Fitting a minibinder to a charged site on a DUF7226 protein

An arginine-rich surface poses an awkward chemical problem. Its long, flexible, charged side chains are well solvated by water, and a binder that covers them has to compensate for the water it displaces. The site considered here, on a DUF7226 domain-containing protein from Bacillaceae, mixes such arginines with tyrosines, glutamines and threonines. The binder is a helical miniprotein of 63 residues. Every structure and every effect on binding described here comes from computation, not experiment.

Target sequence: MLIDVLSIAYNTVSKEEDPNIPFPQADTFDNIIKLLNLLYKGDLNKYKITDHFKFTSRQTDYYTNSAIYLGFVEKRHIEKSVYFTLSEKGYQTFSLPEKEKHLAIIKSIFEHSVFKRAYIEWYEEKFITKDRVVEIMLEEDLRVASDSTLYRRARTIICWIEWINDIENKMINNSSL

Starting binder sequence: SVLDKAIEMVKEGKSDFEIFAALEKMEEEGADPDDVQAVKFELDDAIDKGKDKVEQLEKLKNQ

In the starting model, the binder's second helix lays Phe17 against target Asp147, Ser148 and Tyr151, Phe20 against Arg152, and Glu24 against Arg155. Its third helix brings Gln37 and Phe41 to the target helix bearing Gln59, Tyr62 and Tyr63. Further along, binder Glu42 and Asp45 pair with target Arg58, and binder Asp44 with Arg152 and Arg153. Each step makes a substitution in the best design so far and is judged against that design.

The first step, Asp44Glu, is flagged for a predicted loss of affinity. In the binder's third helix, Asp44 forms salt bridges with target Arg152 and Arg153. Glutamate keeps them, packs against Arg152 and hydrogen bonds to target Gln25, while binder Glu24 picks up a salt bridge to target Lys130. These contacts do not explain the loss, though a longer side chain may pay more to be held still. Asp44 stays.

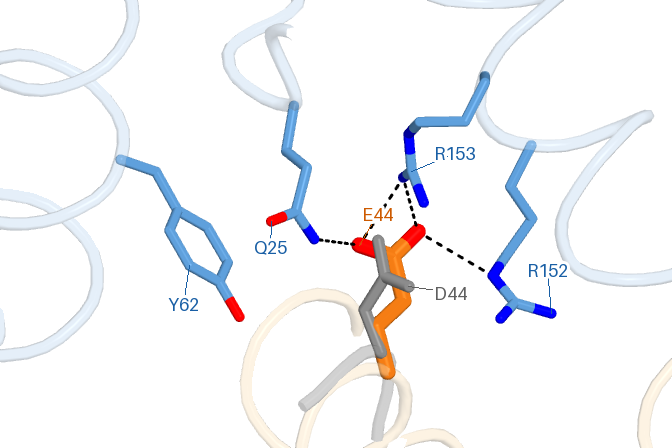
Asp44Glu near target Gln25, Tyr62, Arg152 and Arg153, with the old side chain in gray, the new one in orange and target residues in blue. Here and below, any dashes link polar atoms that lie close in one sampled model; only those that persist from model to model count as bonds in the text.

Following Pro33Lys, the binder is predicted to bind about as strongly as before. Neither proline nor lysine makes a lasting contact with the target from this early position in the third helix, which probably explains the indifference. A hydrogen bond appears between binder Asp44 and target Tyr62 without evident benefit, and the substitution is not carried forward.

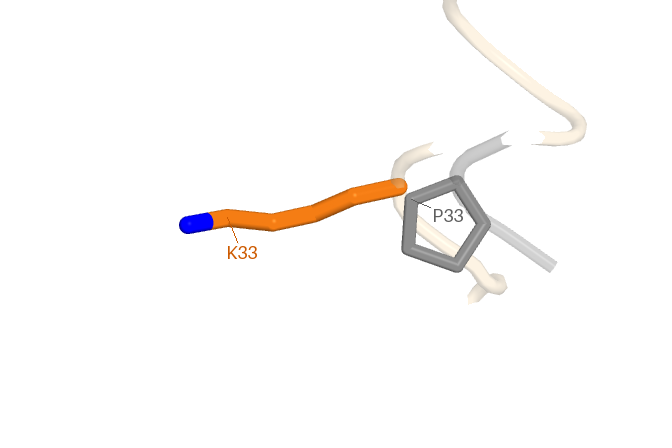
Pro33Lys on the binder, with no target residue close enough to be drawn.

In the Asp48Met variant, predicted recognition of the target is far poorer than in the starting design. Binder Asp48, late in the third helix, only grazes target Ala145, yet with methionine there the complex can no longer be modelled with confidence. That faint contact hardly accounts for so large an effect. Perhaps the negative charge matters near the target's arginines, even without a steady salt bridge. Asp48 is retained.

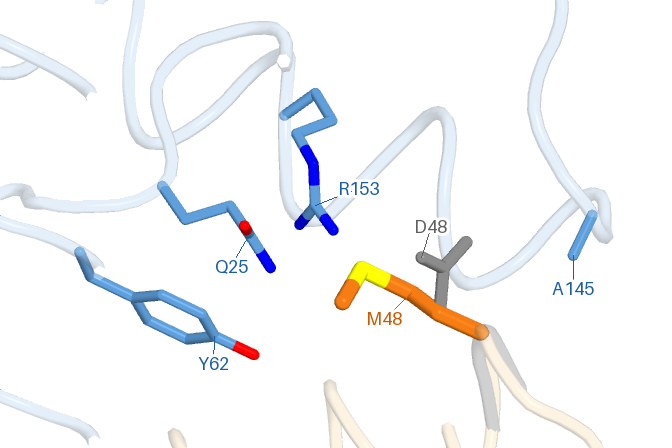
Asp48Met laid onto the earlier design's pose, near target Gln25, Tyr62, Ala145 and Arg153.

If Glu42Gln is applied to the binder, binding is expected to drop sharply. Glu42, in the third helix, lies against target Arg58 and forms a salt bridge with it, whereas the glutamine variant has no reliable placement on the target. Glutamine preserves the size of glutamate while removing its charge, so the charge is likely what counts. The starting design remains the best so far.

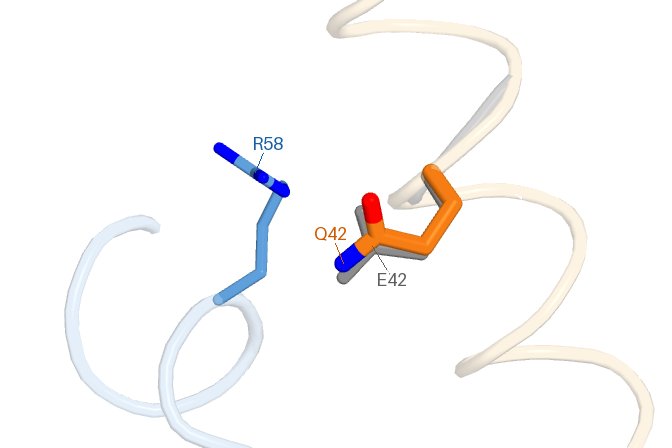
Glu42Gln laid onto the earlier design's pose, beside target Arg58.

Set against the best design so far, Asp48Asn gives much weaker predicted binding. The aspartate's light touch on target Ala145 again gives way to an uncertain complex. Asparagine is polar and almost the same shape as aspartate, so bulk or greasiness cannot explain both results at this binder position. Methionine and asparagine share the loss of the negative charge, which strengthens the electrostatic reading. Asp48 stays.

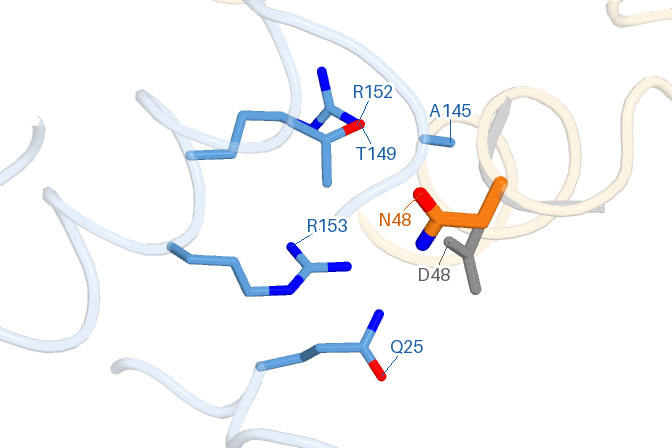
Asp48Asn laid onto the earlier design's pose, near target Gln25, Ala145, Thr149, Arg152 and Arg153.

Phe41Leu draws a flag for lower predicted affinity. From the middle of the binder's third helix, Phe41 rests on target Arg58, Gln59 and Tyr62, and leucine reaches the same residues. Elsewhere, binder Glu24 pairs with target Lys130, binder Lys40 pairs with target Asp27, and a backbone hydrogen bond links binder Asp34 with target Gln59. These additions do not rescue the variant. A broad, flat ring probably covers this patch better than a smaller branched side chain, and Phe41 is retained.

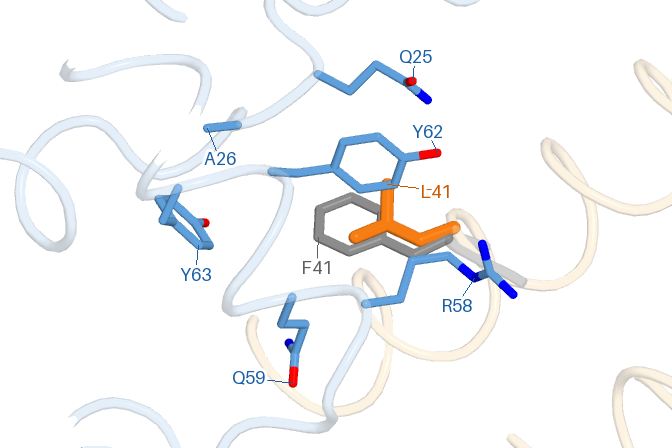
Phe41Leu among target Gln25, Ala26, Arg58, Gln59, Tyr62 and Tyr63.

Following Ala38Val, the binder is predicted to bind much more strongly. Ala38, in the third helix, only brushes target Thr56 and Gln59, while valine packs against Thr56. Its extra methyl groups plausibly fill space that alanine leaves open. The neighbors adjust too: binder Asp34 hydrogen bonds to target Gln59, binder Gln37 gains a hydrogen bond to target Thr28, and binder Phe41 leaves Arg58. The salt bridge from Glu24 to Lys130 also appears, but it does so in weaker variants as well and is unlikely to explain the gain alone. This variant becomes the best design so far.

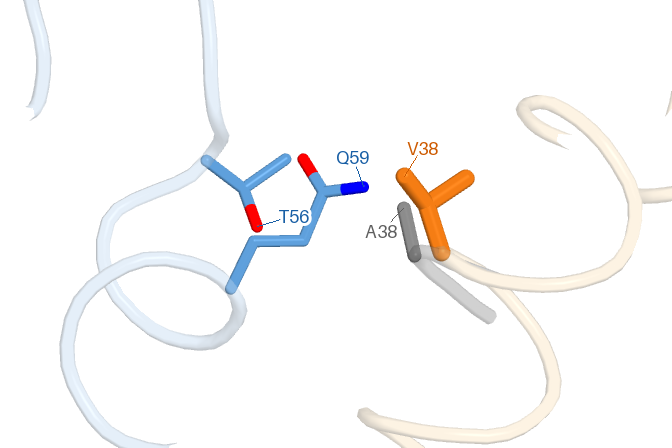
Ala38Val beside target Thr56 and Gln59.

In the Asp44Glu variant of this new design, predicted recognition is poorer than with aspartate. Binder Asp44 now hydrogen bonds to target Gln25, packs against Arg152 and pairs with Arg152 and Arg153. Glutamate keeps all of this except the salt bridge to Arg153. Binder Ile47 also loses its packing on Arg152, while Lys40 gains a salt bridge to target Asp27. Since glutamate fares worse in both backgrounds, the shorter acid seems the better fit, and it stays.

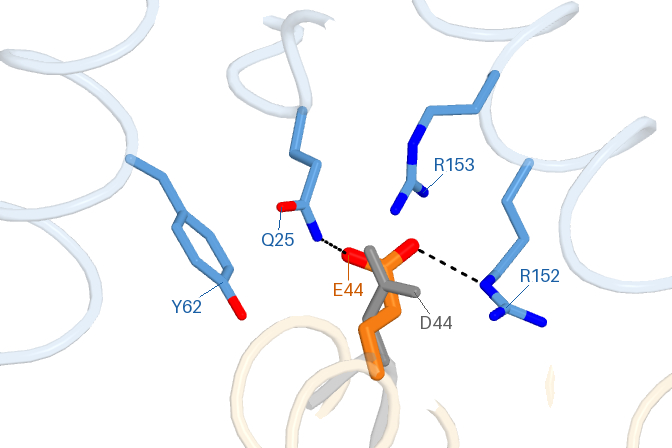
Asp44Glu in the Val38 design, near target Gln25, Tyr62, Arg152 and Arg153.

If Phe41Asp is introduced, binding is expected to fall steeply. The binder's ring at this point lies against target Gln25, Gln59 and Tyr62, and with aspartate no trustworthy arrangement emerges. An acid might seem suited to an arginine-rich site, but this spot appears to need a broad packing surface. Aspartate offers even less of that than leucine and would be costly to strip of water. Phe41 stays.

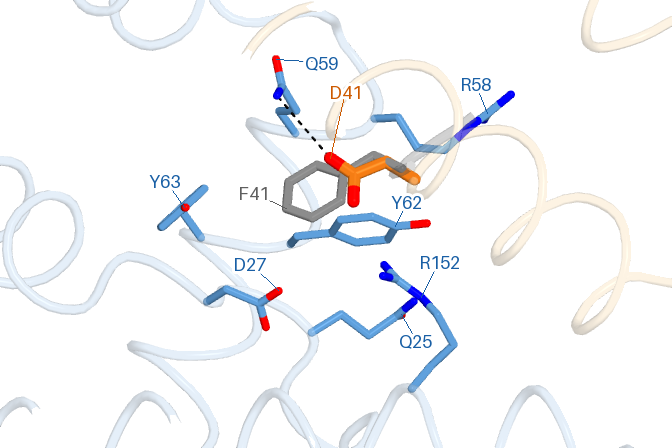
Phe41Asp among target Gln25, Asp27, Arg58, Gln59, Tyr62, Tyr63 and Arg152.

Compared with the best design so far, Glu24Ala is far weaker in predicted binding. From the binder's second helix, Glu24 forms salt bridges with target Lys130 and Arg155 and packs along Arg155. With alanine, the binder's position becomes uncertain. Charge and reach disappear together, so this step cannot say which matters more. Glu24 is retained.

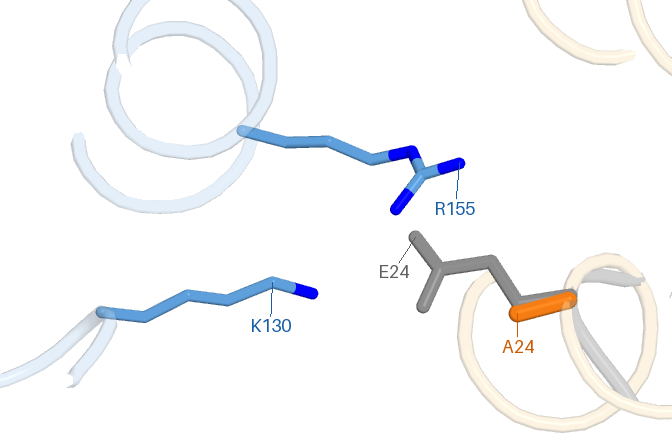
Glu24Ala laid onto the earlier design's pose, near target Lys130 and Arg155.

Asp34Asn is flagged for a predicted gain in affinity. Binder Asp34, near the start of the third helix, hydrogen bonds to target Gln59, and asparagine does the same, so the contacts alone do not explain the improvement. One possibility is that a neutral amide gives up its water more cheaply than a carboxylate when the partner is uncharged. The design with Asn34 and Val38 becomes the best so far.

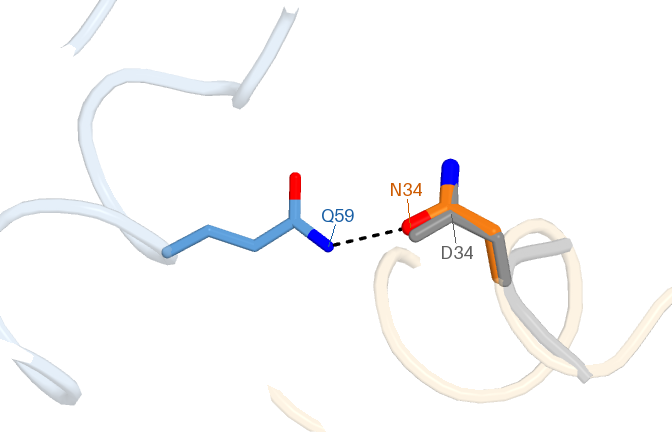
Asp34Asn beside target Gln59.

Following Asp44Trp, the binder is expected to bind far more weakly. Binder Asp44 sits against target Gln25, Arg152 and Arg153, and with tryptophan the modelled complex is unreliable. An indole can stack on arginine, but here it removes the salt bridges and probably crowds a space where even glutamate is disfavored. Asp44 stays.

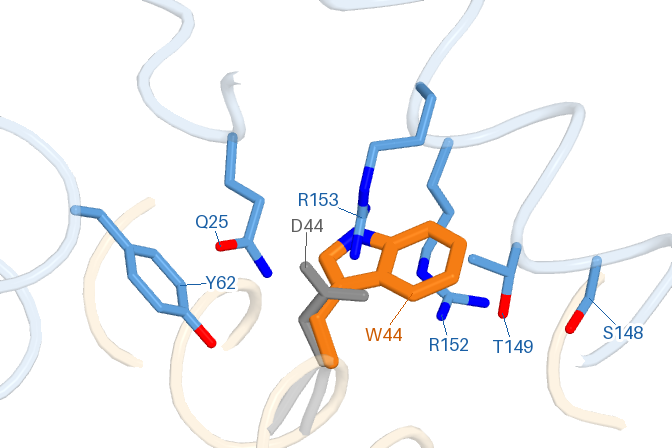
Asp44Trp laid onto the earlier design's pose, near target Gln25, Tyr62, Ser148, Thr149, Arg152 and Arg153.

In the Glu24Gln variant, predicted recognition is much poorer than in the best design so far. Glutamine has the length to lie along target Arg155 as binder Glu24 does, but cannot form its salt bridges to Lys130 and Arg155, and no dependable complex results. Taken with the alanine result, this points to charge as the requirement. The substitution is dropped.

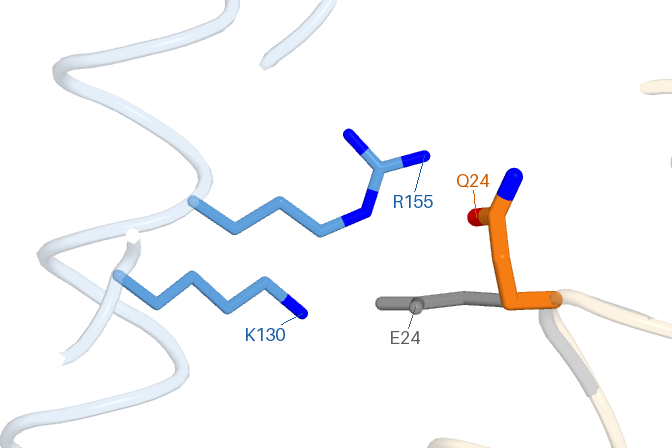
Glu24Gln laid onto the earlier design's pose, near target Lys130 and Arg155.

If Glu24Lys is applied, predicted binding goes down by a large margin. The binder's acid is replaced by a positive charge where it faced target Lys130 and Arg155, and the placement is again uncertain. Repulsion may contribute, but the neutral replacements suggest that losing the acid is enough. Glu24 stays.

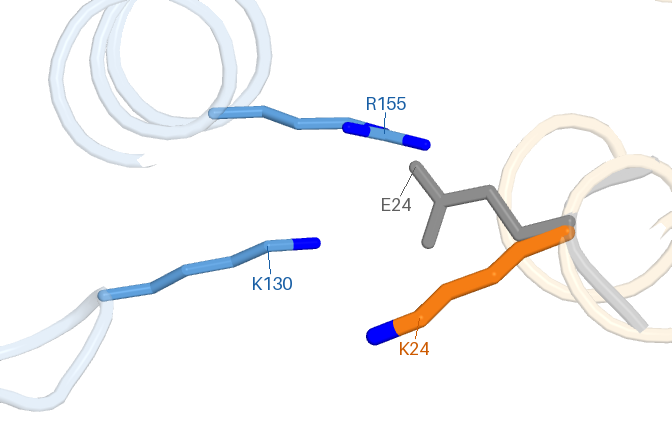
Glu24Lys laid onto the earlier design's pose, near target Lys130 and Arg155.

Against the best design so far, Gln37Phe is predicted to bind far more weakly. Gln37, in the binder's third helix, hydrogen bonds to target Thr28, Gln59 and Tyr63 and packs against Tyr63. The phenylalanine variant cannot be placed with confidence. Its ring can neither donate nor accept ordinary hydrogen bonds, so it probably leaves these polar partners unsatisfied and may also be too large. Gln37 is retained.

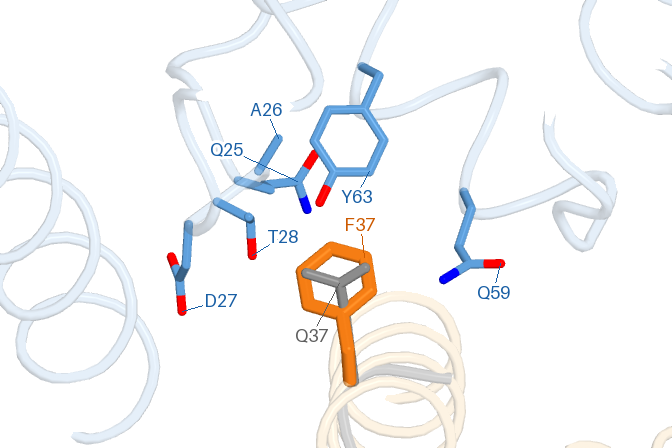
Gln37Phe laid onto the earlier design's pose, among target Gln25, Ala26, Asp27, Thr28, Gln59 and Tyr63.

Phe41Tyr is flagged as making little difference to predicted affinity. Binder Phe41 packs against target Gln25, Ala26, Gln59 and Tyr62. Tyrosine keeps the packing on Gln59 and Tyr62 and trades the rest for hydrogen bonds to the backbone of Gln25 and Asp27. Those bonds may only repay the cost of taking the hydroxyl out of water. Together with the leucine and aspartate results, this suggests that the aromatic ring is what matters. Phe41 stays.

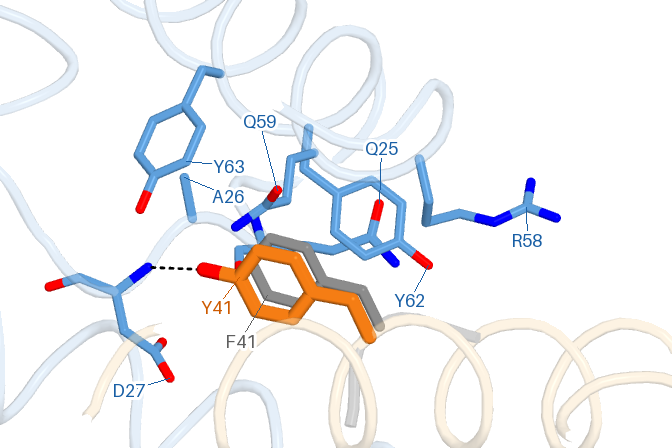
Phe41Tyr among target Gln25, Ala26, Asp27, Arg58, Gln59, Tyr62 and Tyr63.

The best design overall carries Ala38Val and Asp34Asn. Its interface is modelled with confidence, and its predicted binding is far stronger than that of the starting design. In this model binder Asp48 forms salt bridges with target Arg152 and Arg153, which fits its earlier sensitivity to losing its charge.

Final binder sequence: SVLDKAIEMVKEGKSDFEIFAALEKMEEEGADPNDVQVVKFELDDAIDKGKDKVEQLEKLKNQ

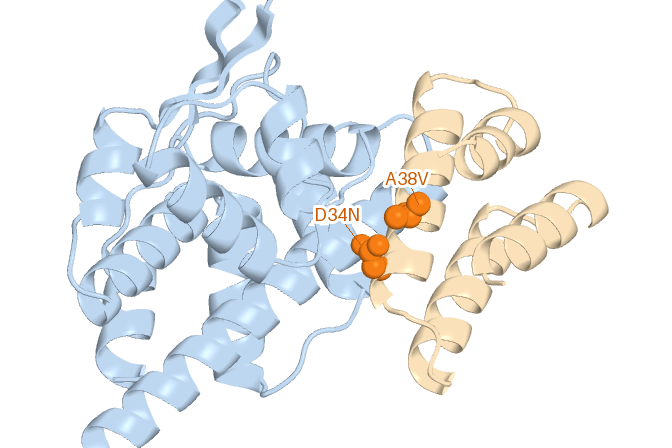
The whole final complex, with the target in pale blue, the binder in pale orange and the side chains that differ from the start as orange spheres.

For this target, the predictions favor acids placed directly against the positive groups: binder Glu24 at target Lys130 and Arg155, Glu42 at Arg58, and Asp44 and Asp48 at Arg152 and Arg153. They disfavor neutralizing these acids, even with an amide of matching size, and disfavor a longer or bulkier side chain at position 44. Binder Phe17, Phe20, Asp45 and Ile47 also contact the target but are untested, as are the binder lysines at 40, 49 and 51 that sit close to target arginines.

Around target Thr56, Gln59, Tyr62 and Tyr63, the predictions favor neutral side chains that fit closely: asparagine at binder position 34, a hydrogen-bonding glutamine at 37, valine at 38, and phenylalanine or tyrosine at 41. The changes to avoid there are swapping Gln37 for a nonpolar ring and replacing the ring at 41 with something smaller or acidic.